# A minibinder for a GNAT family N-acetyltransferase, edit by edit

The binder covers a mostly helical surface of a GNAT family N-acetyltransferase, where nonpolar side chains lie among acidic ones, bordered by loops.

The target's sequence: MTIRRATIADIPTLMDLLQQVLYVHHVARPDLFQEKGVKYTEDELAALIADDNRPIFVYEDDNGKVLAHMFTIVEDVSAPKVPQKTLFIDDLCVDEAARGQKIGEKLYQFALKYAKEIGCYNLTLNVWSANKSAVRFYERQGMTPQETRMEQIID

The starting binder, 69 residues long: SSERYRQFRRESMRLSRKNRNARNVEEAKKYEAQLVRTHAQMDPRLARLLALGFYERYGDEMFLELARQ

This is the structural model for those sequences.
């Protein structure tokens, strides 16, 4: 297996994985997420692939098949916050057929190693509270809540 | 038109799913070639980049020929 930067040839796989994660969000909150849609167009993905401040990583099996992606953003935090570098995981998706192989854990550990390599203070992400398995996964990795977005639905 | 874009979006997503689920390299190349052709109708520059990316991955001259179209 190999974890590497995404390339242009990965775009069709990235589009499919993005649709899979959208569906997970839709199941969790159908009132907030469409069943189908476009988070990034192929042209936007091509631009992101070229952007070293927004690295996209893929998990490739021994046969060259991409089984997961991890979208990240290198954030430079400035005043009034303490000037620091953060690695933000924008999206992490493991292909449905490849789940149960600890791929998510391997991608998370890669993100920790990468964050240390580039001098980040912390590694952050957003997880939807309704996705309890994802919440439990990140807690097992050692993450704790940094902030909470509160919601009240208006009648 | 937004209907033409929606039809393109549905077709490209259908092909991306089939490519993702391809059982072997020859099936994957089939859907990847179709993806290049589908994108060429809406975004010729991106279609060329995709074709060159597939050529780099496989070394298959079919993709170099697609990039020249």
């Amino acid at each position: 297996m190999t974890i590497r930067r995404a390339t242009i040839a990965d775009i069709p796989t990235l589009m499919d994985l993005l649709q899979q994660v959208l569906y997970v969000h839709h199941v969790a909150r159908p009132d907030l997420f469409q069943e189908k849609g476009v988070k990034y167009t192929e042209d936007e993905l091509a631009a992101l692939i070229a952007d070293d401040n927004r690295p996209i990583f893929v998990y490739e099996d021994d046969n060259g098949k991409v089984l997961a992606h991890m979208f990240t953003i290198v954030e430079d935090v400035s005043a009034p916050k303490v000037p620091q570098k953060t690695l933000f995981i924008d999206d992490l998706c493991v292909d449905e057929a490849a789940r149960g192989q600890k791929i998510g854990e391997k991608l998370y550990q890669f993100a920790l190693k990468y964050a240390k390599e580039i001098g980040c203070y912390n590694l952050t992400l957003n997880v939807w509270s309704a996705n309890k398995s994802a919440v439990r996964f990140y807690e097992r990795q050692g993450m704790t809540p940094q902030e909470t977005r509160m919601e009240q639905i208006i009648d | 038109s937004s209907e033409r874009y929606r039809q393109f979006r549905r077709e490209s997503m259908r092909l991306s799913r089939k490519n993702r689920n391809a059982r072997n390299v020859e099936e994957a190349k089939k859907y990847e070639a179709q993806l290049v052709r589908t994108h060429a109708q809406m975004d010729p520059r991106l279609a060329r980049l995709l074709a060159l990316g597939f050529y780099e991955r496989y070394g298959d001259e079919m993709f170099l020929e697609l990039a020249r179209q």

All structures and outcomes here are computed, so each verdict reflects the quality of a predicted interface, untested by experiment. Each step edits the running best binder, and only improvements are carried forward.

## Along the binder's first helix

Is Arg9→Val estimated to strengthen, weaken or preserve binding? It weakens it greatly, by this estimate. The arginine rests against target Val38 and forms a salt bridge with target Glu42, whereas the variant has no reliable placement. Valine probably lacks the reach and charge this spot needs.

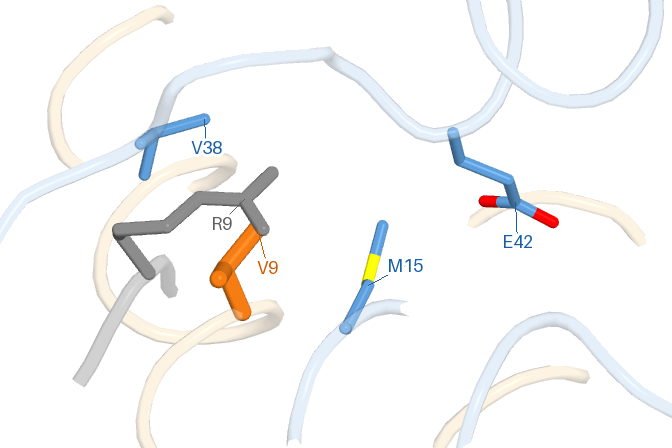
Arg9→Val is shown with the old side chain gray, the new one orange, and target Met15, Val38 and Glu42 blue. Each close-up shows one of several predicted models, with close polar atoms joined by dashes; some don't hold up in repeat predictions, and the text doesn't count them.

What's the verdict on Ser16→Ile? Unfavorable: weaker predicted binding. Isoleucine keeps serine's contact with target Pro12 and adds target Asp16. Despite some new packing elsewhere, binder Arg17 loses its salt bridge to that aspartate and binder Phe54 leaves the proline, suggesting that the extra bulk shifts the interface.

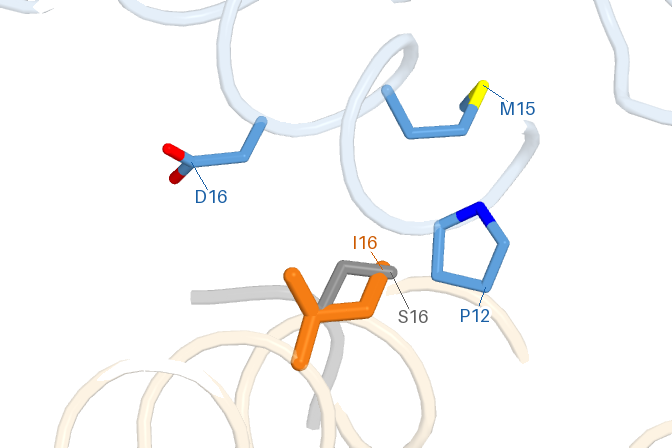
Ser16→Ile appears beside target Pro12, Met15 and Asp16.

Before Arg20→His goes on an order sheet, is it expected to hurt binding? No, it is predicted to help greatly, and this becomes the running best. Arginine pairs with target Asp16 and Asp95 but brings its positive charge near target Lys65. Histidine keeps the packing and hydrogen-bonds to target Thr13 and Asp95. Being mostly neutral, it plausibly relieves repulsion.

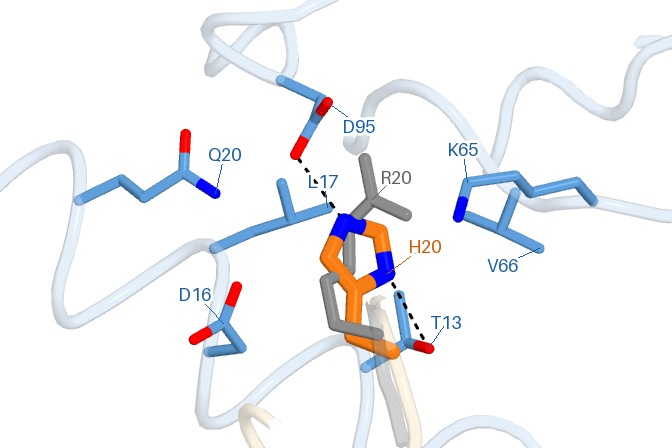
Arg20→His sits among target Thr13, Asp16, Lys65 and Asp95.

## Across the three-helix binding face

Is the Leu49→Glu variant predicted to bind less well than the running best? Yes, far less well. This third-helix leucine lies against target Ile8, and with glutamate no dependable complex emerges. Burying a charge against a nonpolar side chain is probably costly.

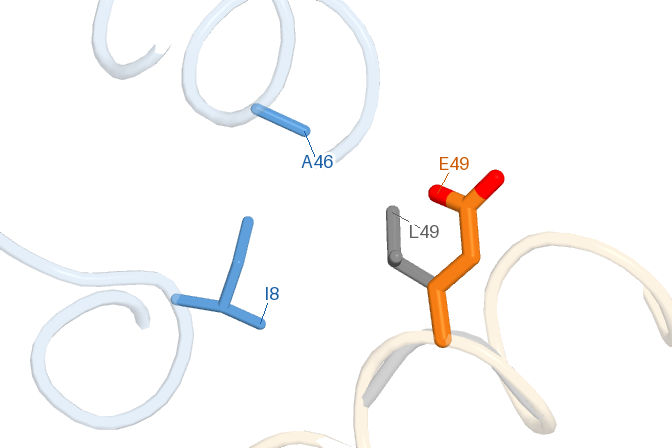
Leu49→Glu is overlaid on the earlier pose, near target Ile8 and Ala46.

If His39→Leu were made, would modelled binding suffer? Yes, severely. From the second helix, histidine both touches and hydrogen-bonds to target Glu42. The variant cannot be placed with confidence, perhaps because leucine offers that acid neither a ring nor a polar group.

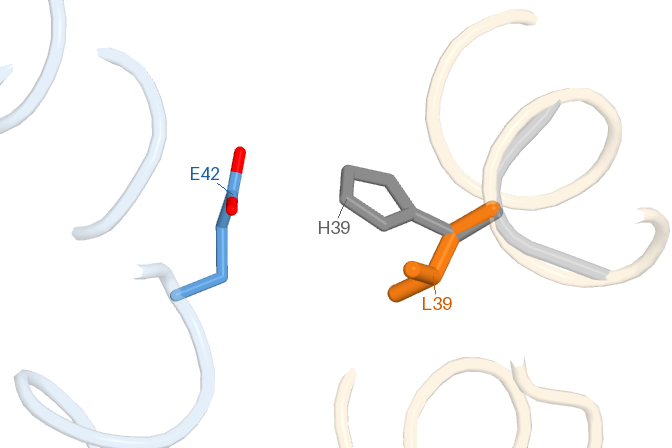
His39→Leu is laid onto the earlier pose beside target Glu42.

How does predicted affinity change with His20→Ser? It holds about steady, and histidine stays. Serine gives up the contacts with target Thr13 and Asp95, but hydrogen-bonds to target Asp16 and keeps the backbone bond with target Lys65. This suggests that removing arginine matters more than histidine's particular bonds.

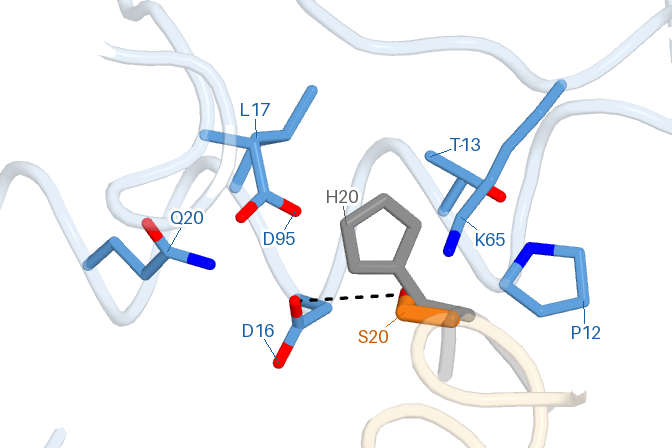
His20→Ser is drawn with target Thr13, Asp16, Lys65 and Asp95.

What is the best estimate of the effect of Asn19→Phe? Much weaker binding, by this estimate. The first-helix asparagine touches target Pro12, while the variant finds no convincing binding position. A rigid aromatic ring may be too large for the space.

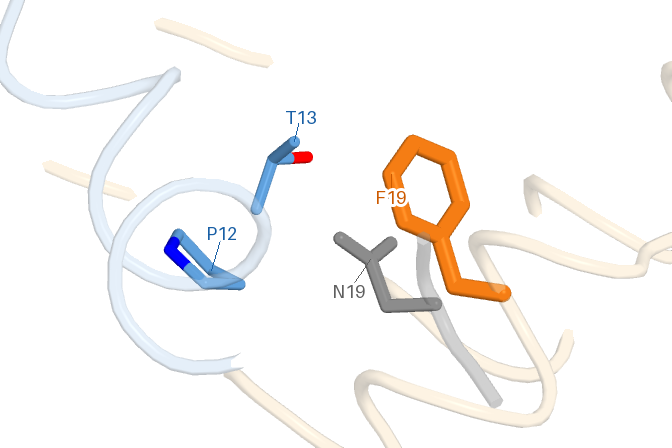
Asn19→Phe appears next to target Pro12 and Thr13.

What's the binding verdict on Leu50→Lys? Strongly unfavorable in the prediction. The third-helix leucine meets target Ile11, and lysine leaves the docking uncertain. As at neighboring binder position 49, a charge seems ill-suited to a hydrophobic contact.

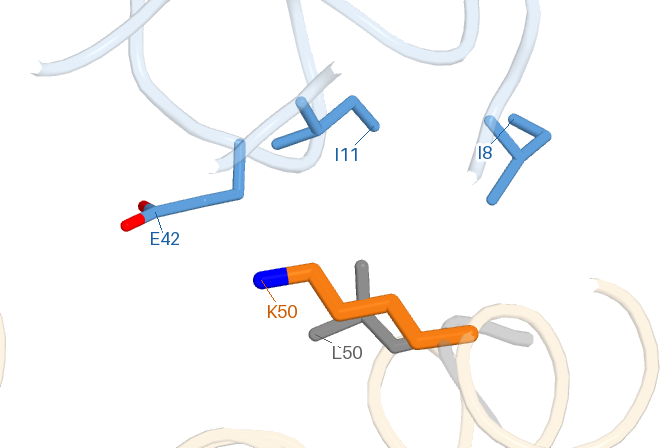
Leu50→Lys is superimposed on the earlier pose, with target Ile8, Ile11 and Glu42.

Should anyone ordering Ser16→Leu expect it to hurt binding? Yes, predicted binding suffers badly. Serine fits against target Pro12, but leucine yields no trustworthy arrangement. With both larger replacements faring worse, space here appears tight.

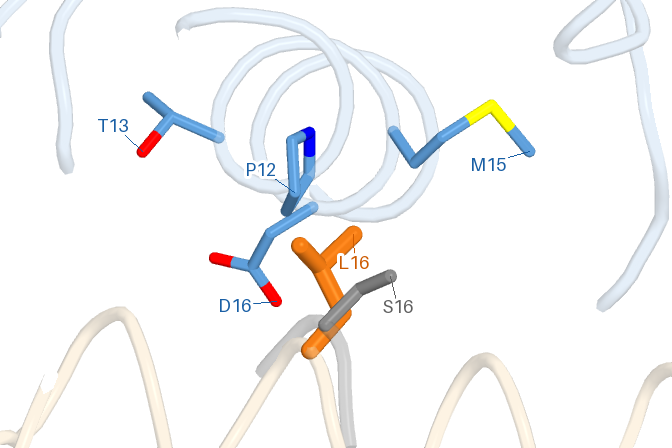
Ser16→Leu is set on the earlier pose near target Pro12, Thr13, Met15 and Asp16.

Does Phe54→Tyr bind less well than the running best in the model? Yes, much less well. The third-helix phenylalanine covers target Ala9 and Pro12, while tyrosine keeps only the alanine. Binder Asn19 also leaves the proline, and binder His20 loses its bond to target Thr13. The added hydroxyl may nudge the binder out of position.

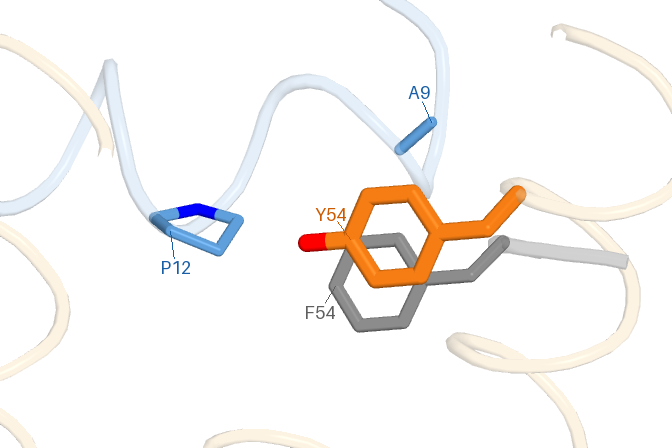
Phe54→Tyr is shown with target Ala9 and Pro12.

Would predicted binding suffer with Arg57→Tyr? Yes, heavily. Although close to the like charge of target Arg4, this third-helix arginine hydrogen-bonds to target Thr7, touches target Ala9 and pairs with target Asp10. The variant has no credible docked structure. A broad ring may fit poorly where a flexible, positive chain lies.

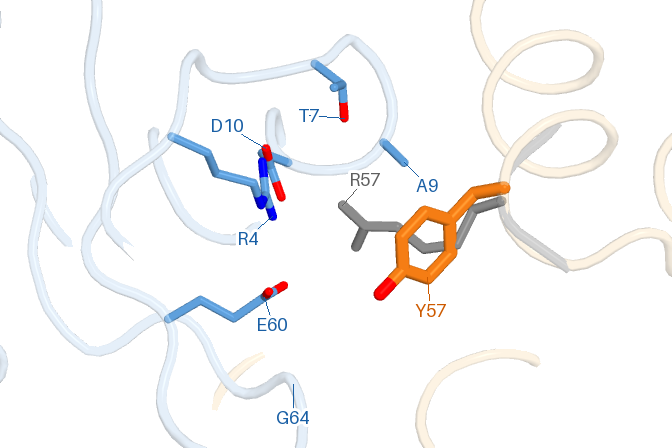
Arg57→Tyr is overlaid on the earlier pose by target Arg4, Thr7, Ala9 and Asp10.

## Around target Pro12 and Glu42

What happens to predicted affinity with Asn19→Ile? It rises, and the edit joins His20 in the running best. Both side chains touch target Pro12, but nonpolar isoleucine plausibly suits the proline ring better. Binder Ser12 also gains a hydrogen bond to target Glu42.

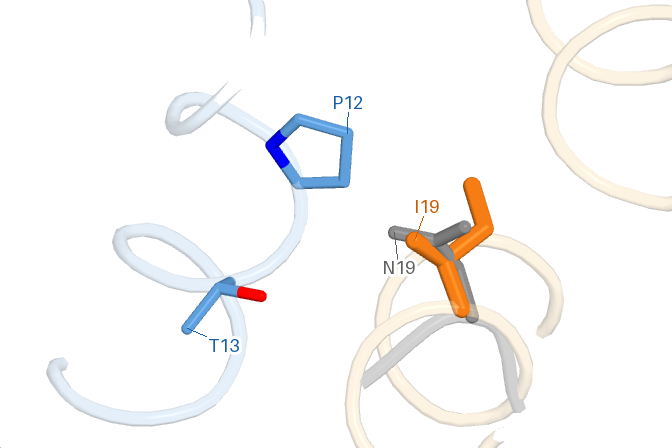
Asn19→Ile is pictured beside target Pro12 and Thr13.

Does Ile19→Val strengthen, weaken or preserve binding? It weakens it sharply, by the computed estimate. Valine, one carbon smaller, still touches target Pro12, while binder Arg57 loses its bond to target Thr7. The fit may be looser, but the contacts do not explain so large a drop.

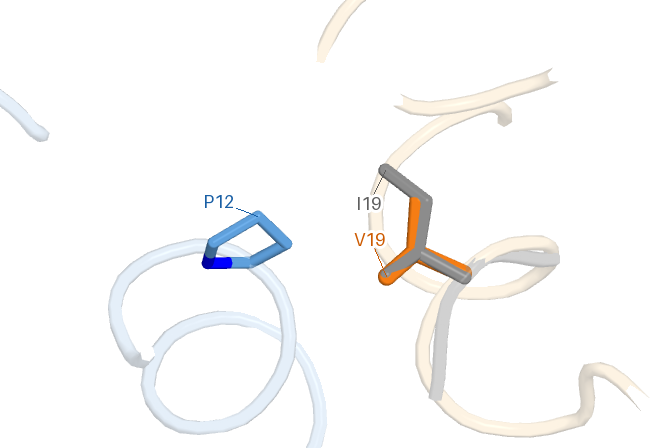
Ile19→Val is drawn against target Pro12.

What's the verdict on Arg9→Val, now in the binder carrying Ile19 and His20? Unfavorable again: far weaker predicted binding. Valine only grazes target Val38, and the salt bridge to target Glu42 is gone. Binder Leu49 also parts from target Ile8. This supports the inference that arginine's length and charge anchor the helix.

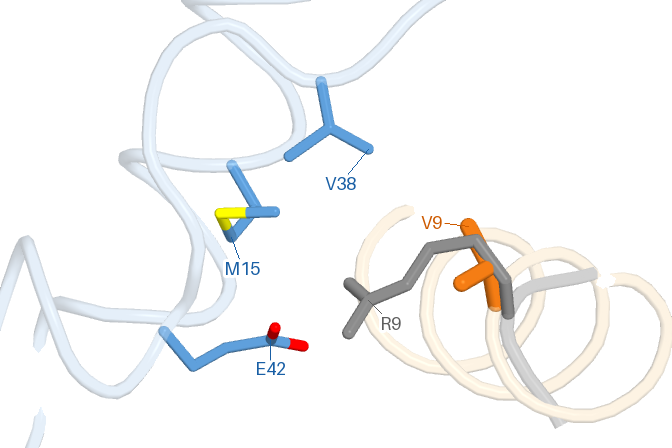
Arg9→Val appears with target Met15, Val38 and Glu42.

Before His39→Phe is ordered, is it predicted to hurt binding? Yes, by a wide margin. Phenylalanine still leans on target Glu42 but cannot hydrogen-bond to it, and binder Arg17 and Arg57 lose contacts too. A ring alone seems insufficient beside this acid.

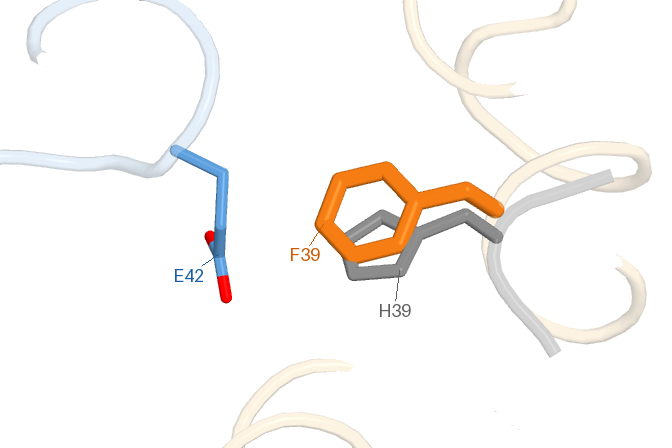
His39→Phe is shown next to target Glu42.

Is His39→Trp expected to bind less well than the running best? Yes, less well. Tryptophan touches target Glu42 and reaches target Ile11, but histidine's hydrogen bond disappears, as do the contacts of binder Leu49 with target Ile8 and binder Arg57 with target Thr7. Extra packing may explain why it costs less than phenylalanine.

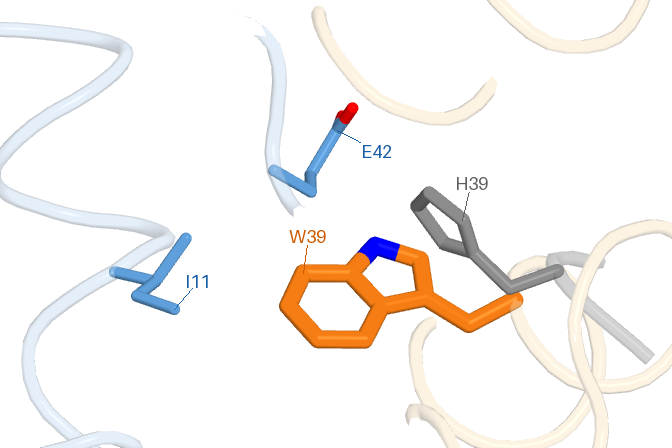
His39→Trp sits near target Ile11 and Glu42.

## The binder's second and third helices

If Leu49→Ile were made, would binding suffer? Yes, drastically in the prediction. Leucine contacts target Ile8, yet its isomer gives no reliable complex. Hydrophobicity is evidently not enough, and branching next to the backbone may disturb the fit or the helix.

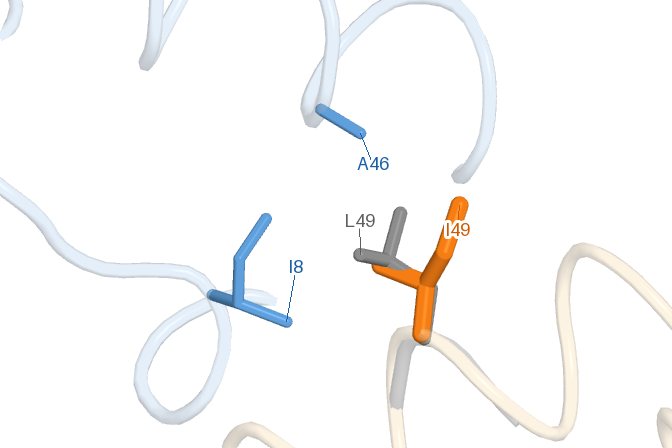
Leu49→Ile is placed on the earlier pose beside target Ile8 and Ala46.

How does predicted affinity respond to Leu35→Tyr? It rises, and the edit is carried forward. On the second helix, tyrosine keeps leucine's contact with target Pro12 and adds a hydrogen bond to target Glu42, probably helping by linking the two. Binder Ser16 gains a bond to the proline's backbone, while binder His20 switches its bond from target Asp95 to target Asp16 and reaches target Leu17.

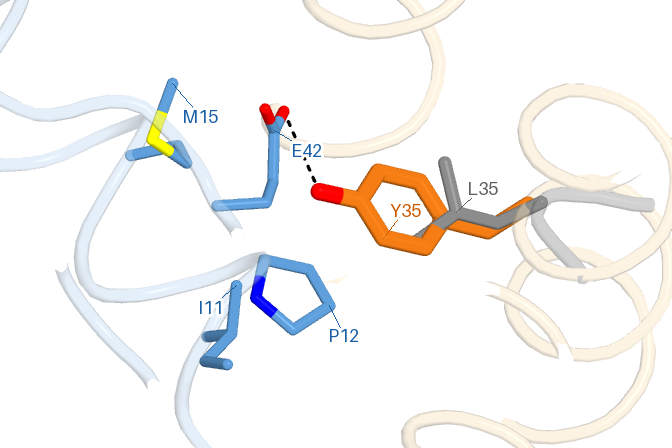
Leu35→Tyr is pictured among target Ile11, Pro12, Met15 and Glu42.

Would Arg57→Lys strengthen, weaken or preserve predicted binding? It roughly preserves it, and arginine stays. Lysine keeps the contact with target Ala9, losing the bonds to target Thr7 and Asp10 but also the close approach to target Arg4. These changes may offset each other, so neither bond looks indispensable.

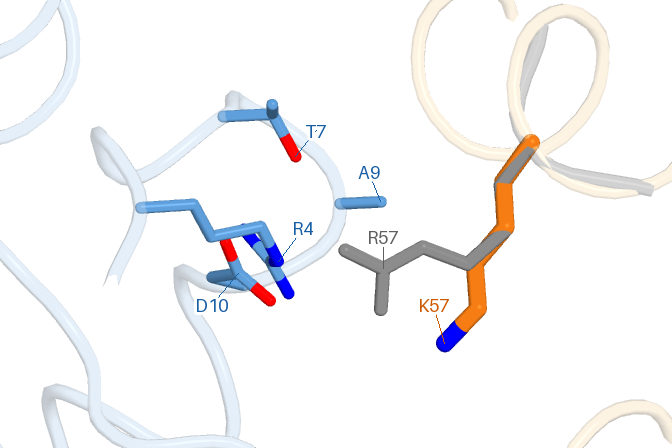
Arg57→Lys appears with target Arg4, Thr7, Ala9 and Asp10.

## The whole interface

The overall best design is Asn19→Ile + Arg20→His + Leu35→Tyr, predicted to bind far better than the start.

Its sequence: SSERYRQFRRESMRLSRKIHNARNVEEAKKYEAQYVRTHAQMDPRLARLLALGFYERYGDEMFLELARQ

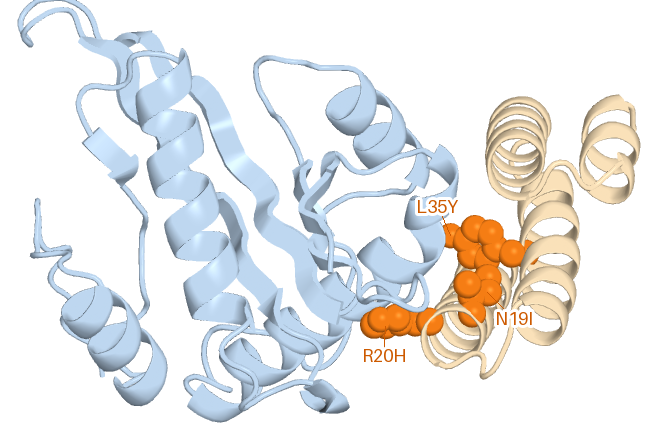
The final complex shows the target pale blue and the binder pale orange, with binder Ile19, His20 and Tyr35 as orange spheres.

What does this target want from a binder? The predictions favor closely fitted nonpolar packing. Binder Ile19, Tyr35 and Phe54 gather around target Pro12, with a small serine at binder position 16, while binder Leu49 and Leu50 cover target Ile8 and Ile11. They disfavor bulk at binder position 16, charges at 49 or 50, and even near matches such as valine at 19, isoleucine at 49 or tyrosine at 54.

Around that core, the predictions favor polar partners for target Glu42: a long, positive side chain at binder position 9, a hydroxyl-bearing ring at 35, and histidine over more hydrophobic residues at 39. Binder position 57 accepts flexible, positive arginine or lysine, but not tyrosine. At binder position 20, histidine or serine is preferred to arginine, probably because target Lys65 lies beside the acids there.